The target is a bacterial DUF3850 domain-containing protein.

Target sequence: MIHALKTEPAYFEASAAGIKGFEVRKNDRPYSPGDYVALNEWNGERYTGKCTLHKIVYILSDPEYCKEGYIILGLEPCAIRTRGEMQEPIPCNRGVPVYER

Starting nanobody, numbered sequentially rather than by an antibody scheme: EVQLLESGGGLVQPGGSLRLSCAASGRTPGLIAMGWFRQAPGKGREFVATILVFFDLTYYGDSVKGRFTISRDNSKNTAYLQMNSLRAEDTAVYYCAAAPDINTITDGGDDSDYWGQGTQVTVSS

The predicted pose of the binder on its target:
């Protein structure tokens, strides 16, 4: 499953730079480890046309550390590998690919 | 606002092929997903295929897997549905949809999806 999330530019840039490896979100979707997150940059008025892809590798939902109704998603950046006629997400350990339109 | 212009429907014999097109115009930079749903007479709307336009990742409904292929133009504003090995059961109105969020599980709460007017596909002897 893939979850697309509006992401303000400062957080988007930190994630794209590989500095921010997590997202703090309302638990209002069926997030599960192994799902993917697309961070879709939103400047408050419009989408900028930039997007990154990540895999959920950990979910923190402990109420001692999370505000009620919120979770923290531990994210691993992904690249897209072409294999024959198919594309697939794979782990990326060489930066965070930014896809633009 | 995004507008979707659909084309490519028609009448075809069983085993034949058709190619649907969906061109998006307007504020397209935030679109993540483009795809097709279909609705046969007296039935609910059925998911057919979607493509994630930033990543070229594709997903198919079980009834069309292996027969239909979704793709997009390198210009990134047009999606195509190649429909092969068509069957009578594929007869429906096909609707193009586009969204800034993928919602194969009904997660369309943040943004309105954009829909085309529909194009008729008829598979008949």
């Amino acid at each position: 499953m893939i979850h697309a999330l509006k992401t303000e530019p400062a957080y988007f840039e930190a994630s794209a730079a590989g500095i921010k490896g997590f997202e703090v979100r309302k638990n209002d979707r069926p997030y599960s480890p192994g799902d993917y997150v697309a961070l879709n940059e939103w400047n408050g008025e419009r989408y900028t046309g930039k997007c990154t892809l990540h895999k959920i590798v950990y979910i923190l939902s402990d109420p001692e550390y999370c505000k009620e109704g919120y979770i923290i998603l531990g994210l691993e950046p992904c690249a897209i590998r072409t294999r024959g006629e198919m594309q697939e997400p794979i782990p990326c350990n060489r930066g965070v690919p930014v896809y633009e339109r | 606002e995004v507008q979707l212009l659909e084309s490519g429907g028609g009448l075809v014999q069983p085993g034949g092929s058709l190619r649907l097109s969906c061109a998006a115009s307007g504020r397209t930079p935030g679109l993540i997903a483009m795809g097709w749903f279909r609705q046969a007479p007296g039935k609910g709307r059925e998911f057919v295929a979607t493509i994630l336009v930033f990543f070229d990742l594709t997903y198919y409904g079980d009834s069309v897997k292996g027969r239909f292929t979704i793709s997009r133009d390198n210009s990134k504003n047009t999606a195509y549905l190649q429909m092969n090995s068509l069957r009578a059961e594929d007869t429906a109105v096909y609707y193009c949809a586009a969204a800034p969020d993928i919602n194969t599980i009904t997660d369309g709460g943040d943004d309105s999806d954009y829909w085309g007017q529909g194009t008729q596909v008829t598979v008949s002897s």

All structures here are models, and whether a replacement strengthens, weakens or maintains binding is computed rather than measured.

The first variant, G30K/D111S, gives a large predicted loss against the starting sequence. The binder's G30, in CDR1, hydrogen-bonds through its backbone to target N40, while D111 in CDR3 has no stable contact. The variant cannot be placed on the target with confidence. A long lysine may not fit where glycine lets the loop approach closely, though the paired replacements cannot be separated.

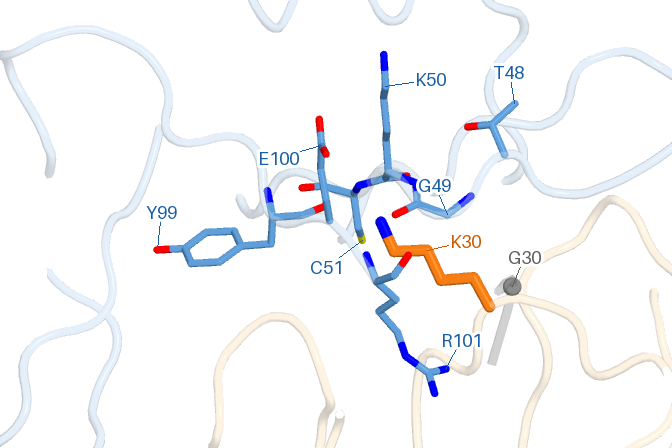
G30K, overlaid on the earlier pose near target G49, K50 and C51, with the old side chain gray, the new one orange and target residues blue. Here and below, any dashes link polar atoms that lie close in one sampled model; a bond that most other predictions lack is treated as absent in the text.

L31G/F55V is a far poorer predicted binder. In CDR1, the backbone hydrogen bond from position 31 to target R101 disappears. In CDR2, F55 lies against target A38, C51, T52, L53, I80 and Y99, a largely nonpolar patch, and the smaller valine keeps only C51, I80 and Y99. The binder shifts, picking up contacts with target M1 and I2 but giving up others, including its G30 bond to target N40. Either replacement could drive this rearrangement.

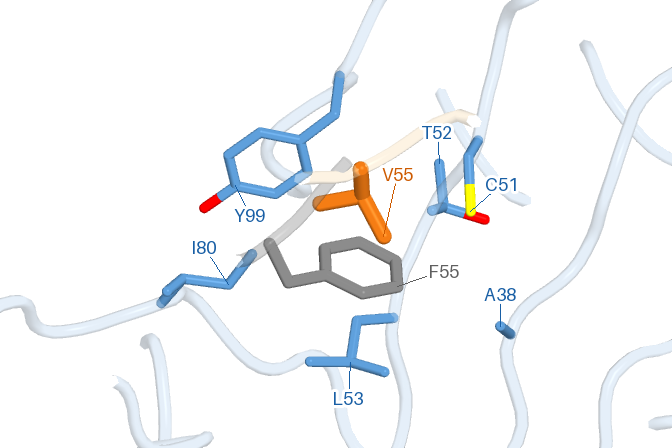
F55V among target A38, C51, T52, L53, I80 and Y99.

Y59R/D101H underperforms badly in silico. The binder's Y59, in CDR2, only grazes target I2, whereas its D101, in CDR3, rests on target A4 and forms a salt bridge with target R29. No reliable pose emerges for the variant. Histidine lacks the negative charge that pairs with arginine, a plausible cause, although the new R59 may also contribute.

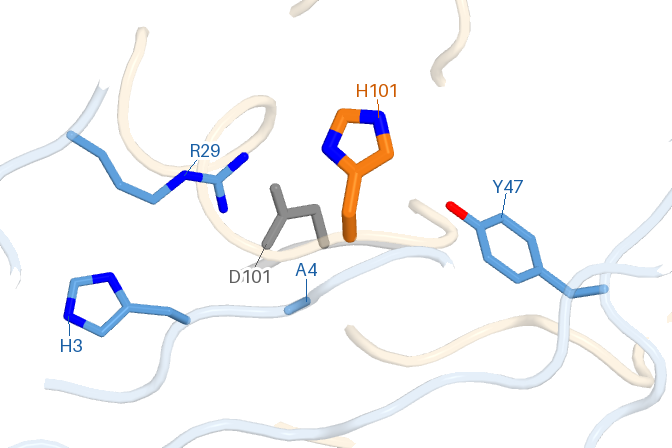
D101H beside target H3, A4, R29 and Y47.

R27E/I105M brings a predicted gain and becomes the parent sequence, the basis for further comparisons. The binder's R27, in CDR1, sits near target R46, placing like charges together. Glutamate removes that pairing without forming a lasting contact of its own, and position 105 in CDR3 has no persistent contact as either isoleucine or methionine. Relief of repulsion is a reasonable inference, but a contribution from methionine cannot be excluded.

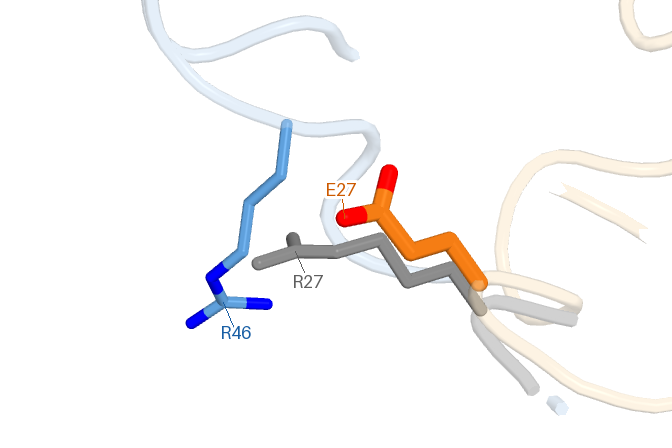
R27E near target R46.

P100L is computed to be unfavorable, and the parent sequence stays. The binder's P100, in CDR3, leans on target Y47. Leucine keeps that contact and adds a backbone hydrogen bond to target N40, while binder I32 and F55 gain contact with target A38 and T52, respectively. These additions do not explain the loss. Proline restricts the backbone, so it may help hold the loop in a useful shape.

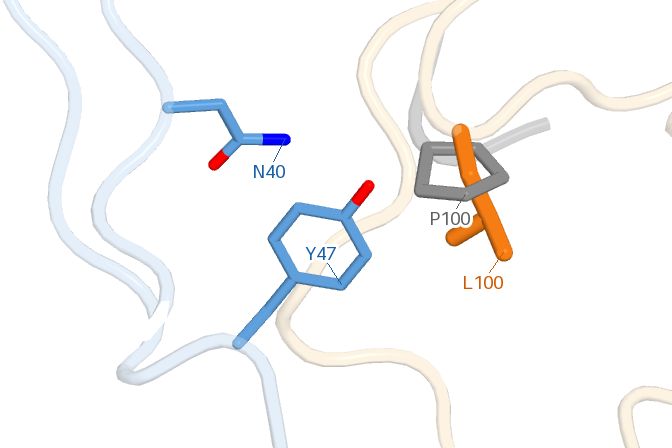
P100L with target N40 and Y47.

F55I produces a large predicted loss. In the parent sequence, this CDR2 phenylalanine covers target A38, C51, L53, I80 and Y99, and with isoleucine the model finds no convincing placement. Because the replacement is made alone and is still hydrophobic, it suggests that the patch needs the reach or flat shape of the ring.

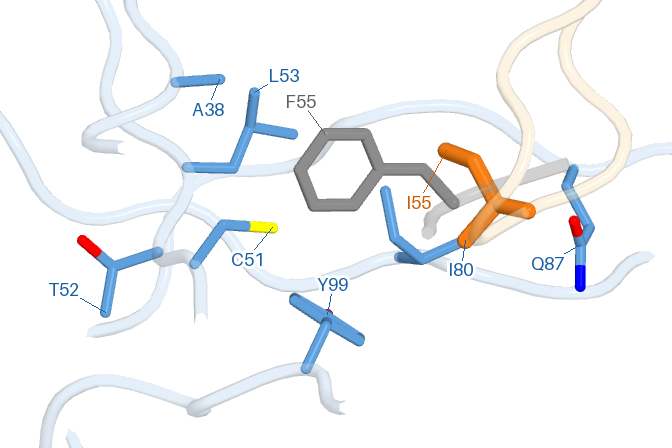
F55I facing target A38, C51, L53, I80 and Y99.

F55V/T104L is also a much poorer predicted binder. Valine retains target I80 and Y99 but lets go of A38, C51 and L53. The binder's I32 now meets target A38 and C51, and its M105 reaches target M1, evidently without compensating. Position 104 in CDR3 has no regular contact before or after, so an underfilled patch at position 55 is the likelier explanation.

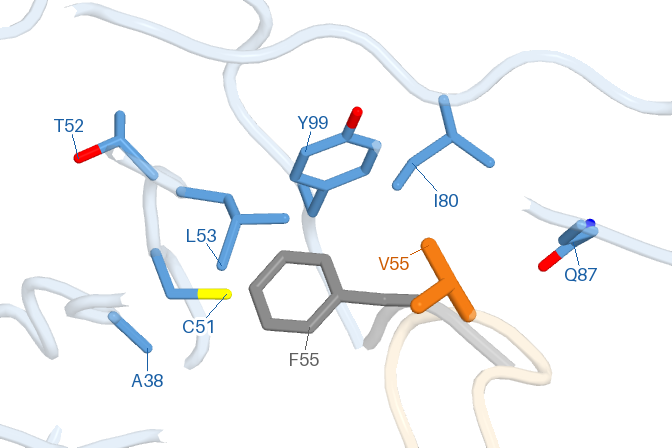
F55V near target A38, C51, L53, I80 and Y99.

F55L/Y59L is computed to be strongly unfavorable. The parent's broad F55 packing and the faint touch of Y59 on target I2 give way to an uncertain pose. Leucine is often a mild substitute for phenylalanine, but it is smaller and not planar. The result fits a need for the ring at position 55, although Y59L could share the blame.

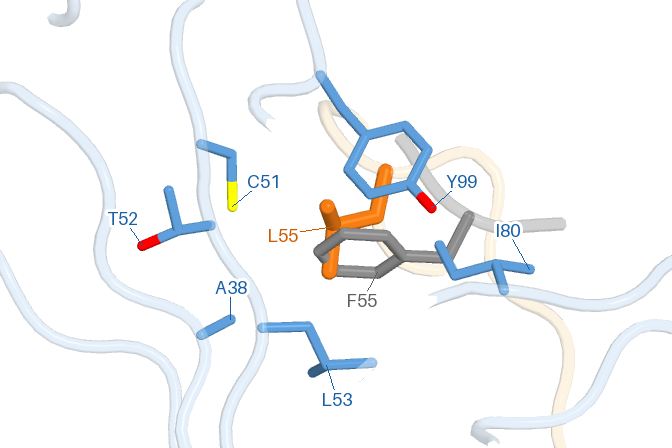
F55L with target A38, C51, L53, I80 and Y99.

F54G causes a large predicted loss. This neighboring CDR2 phenylalanine lies against target G49 and C51 and the C-terminal residues Y99, E100 and R101. Glycine removes the whole side chain and loosens the backbone, and no dependable pose remains. The ring probably helps seat the target's tail against the binder.

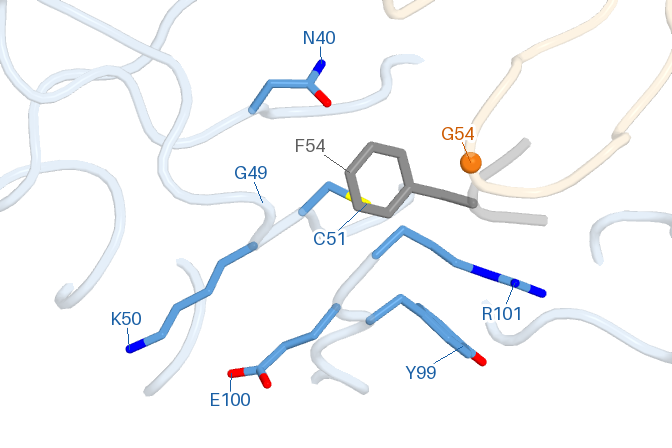
F54G amid target G49, C51, Y99, E100 and R101.

F54L likewise falls far short of the parent sequence in silico. Leucine offers a nonpolar side chain where the ring spanned target G49, C51 and the tail, yet the complex is still not modelled with confidence. Hydrophobicity alone therefore seems insufficient here too.

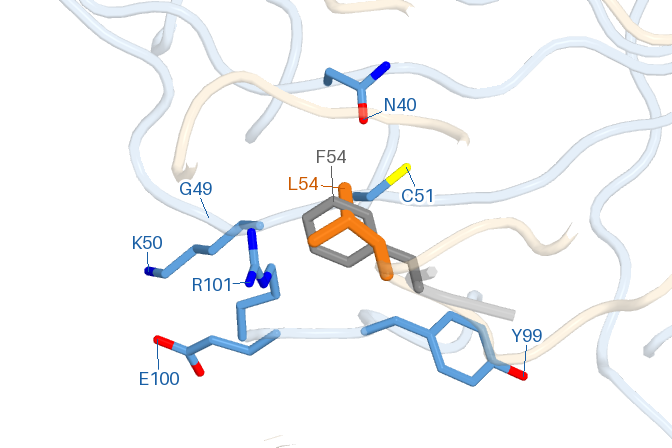
F54L beside target G49, C51, Y99, E100 and R101.

G30S is a far poorer predicted binder. The parent's backbone hydrogen bond from this CDR1 position to target N40 could in principle be made by serine too, but the variant has no trustworthy pose. With even a small side chain failing on its own, the site probably needs glycine's lack of bulk or its unusual backbone angles. That would also account for the earlier variant carrying G30K.

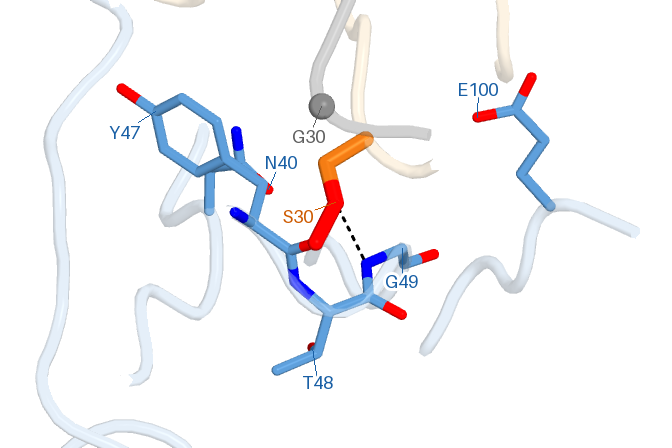
G30S near target N40, Y47, T48, G49 and E100.

L52S/F55S gives a large predicted loss. In the parent's CDR2, L52 contacts target I2 and F55 fills the patch around target I80. With small polar serines at both positions, the binder's placement becomes uncertain. Losing so much nonpolar surface is the likely reason, but this variant cannot show how much L52 matters by itself.

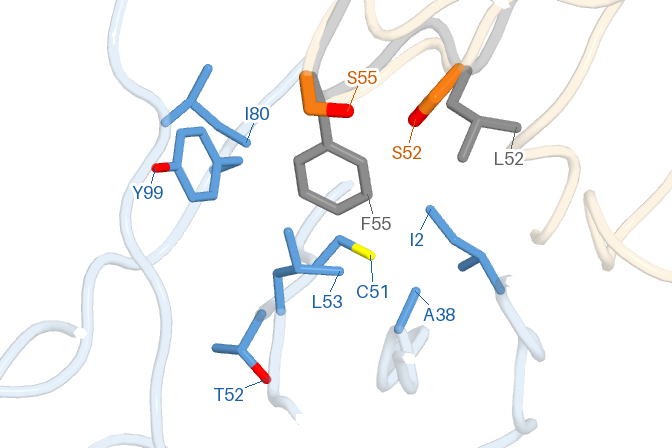
L52S/F55S, overlaid on the parent's pose, with target I2, A38, C51, L53, I80 and Y99.

F54R is computed to be highly unfavorable. Arginine still touches target G49 and C51 and adds a hydrogen bond to the G49 backbone, but it loses the ring's contacts with target Y99, E100 and R101. The backbone hydrogen bonds from binder T28, L31 and K76 to target R101 vanish as well. This supports the idea that F54 positions the tail for other binder residues to grip, a job none of its substitutes appears to do.

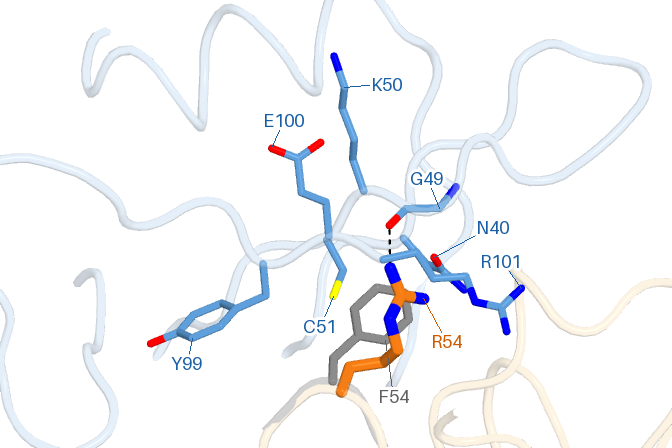
F54R with target G49, C51, Y99, E100 and R101.

T104W underperforms the parent sequence in silico. Neither threonine nor tryptophan at this CDR3 position holds a contact with the target, so the added bulk supplies no new packing. The backbone hydrogen bond from the binder's framework residue K76 to target R101 is lost, but the contacts do not reveal how the replacement leads to that.

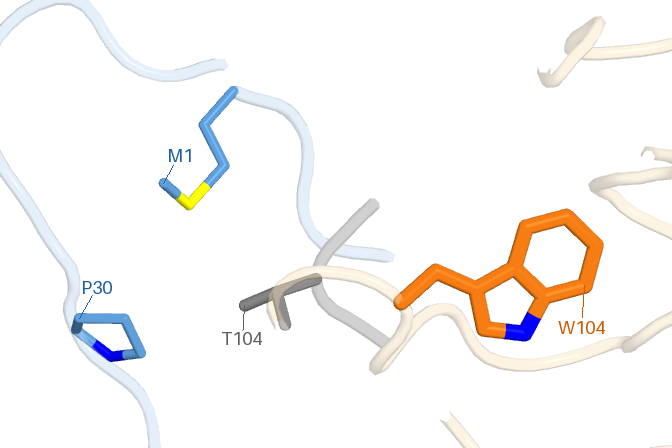
T104W with target M1 and P30.

I102V is a better predicted binder and becomes the new parent sequence. In CDR3, isoleucine touches target I2 and A4, while valine, one carbon smaller, touches only I2. Meanwhile the binder's P29, in CDR1, gains a backbone hydrogen bond to target R101. The smaller side chain may let the binder settle more comfortably while keeping a nonpolar partner for I2, though that link is an inference.

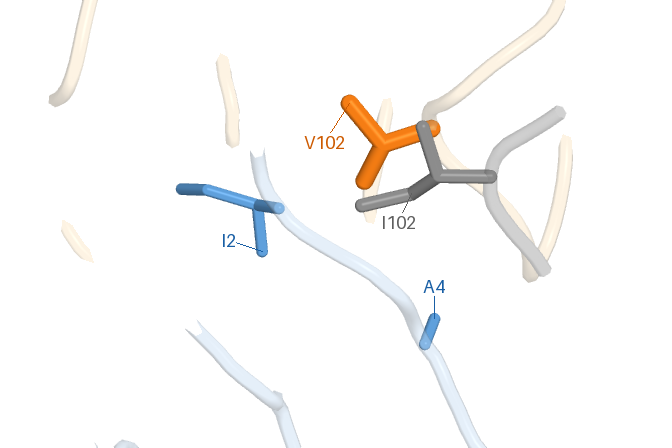
I102V beside target I2 and A4.

L52I/D56T shows a large predicted loss against this parent and is not kept. In CDR2, isoleucine preserves the contact with target I2, but threonine only brushes target Q87, against which aspartate had packed. The backbone hydrogen bonds from binder P29 and K76 to target R101 also disappear. Both new residues branch next to the backbone and might distort the loop, but neither can be singled out.

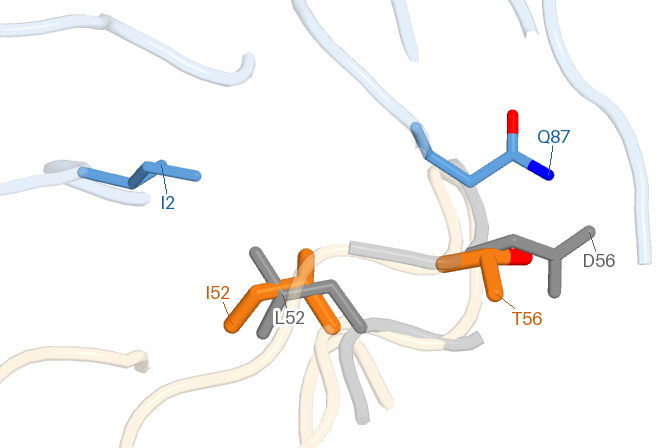
L52I/D56T with target I2 and Q87.

The best design overall is R27E/I102V/I105M, which has a confidently modelled interface and a large predicted gain over the starting nanobody.

Final sequence: EVQLLESGGGLVQPGGSLRLSCAASGETPGLIAMGWFRQAPGKGREFVATILVFFDLTYYGDSVKGRFTISRDNSKNTAYLQMNSLRAEDTAVYYCAAAPDVNTMTDGGDDSDYWGQGTQVTVSS

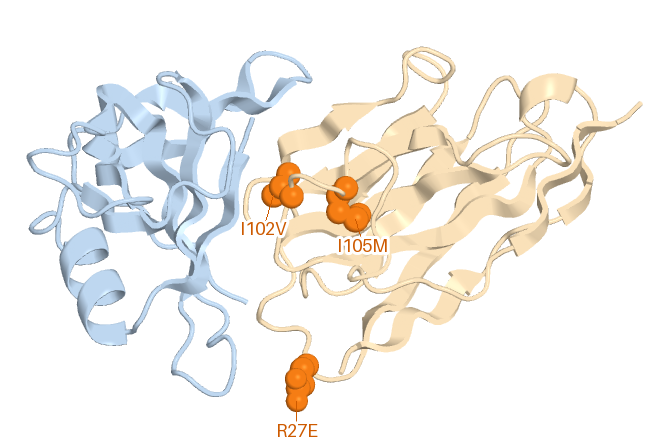
The final complex, with the target pale blue, the binder pale orange and side chains that differ from the start as orange spheres.

For this target, the predictions favor keeping both CDR2 phenylalanines. Binder F54 meets target G49, C51 and the tail, while F55 covers the patch of A38, C51, L53, I80 and Y99. Every variant replacing either does much worse, although other aromatics are untested. In CDR1 they favor glycine at position 30, whose backbone bonds to target N40. The best design also holds target R101 through hydrogen bonds from binder T28, P29, L31, K76 and N77, and several poorer variants lose part of this network.

Around that core, the predictions favor proline at binder position 100 against target Y47 and a compact nonpolar valine at 102 against target I2. Less certainly, since the evidence comes from paired replacements, they favor an acidic binder residue at 101 for target R29, retaining L52 and D56, and no positive charge at 27 near target R46. Binder L57 packs against target I80 and Q87 to P89 but is never varied. The changes to avoid are shrinking or charging the phenylalanines, adding a side chain at position 30, and placing a bulky residue at 104, where it finds nothing to pack against.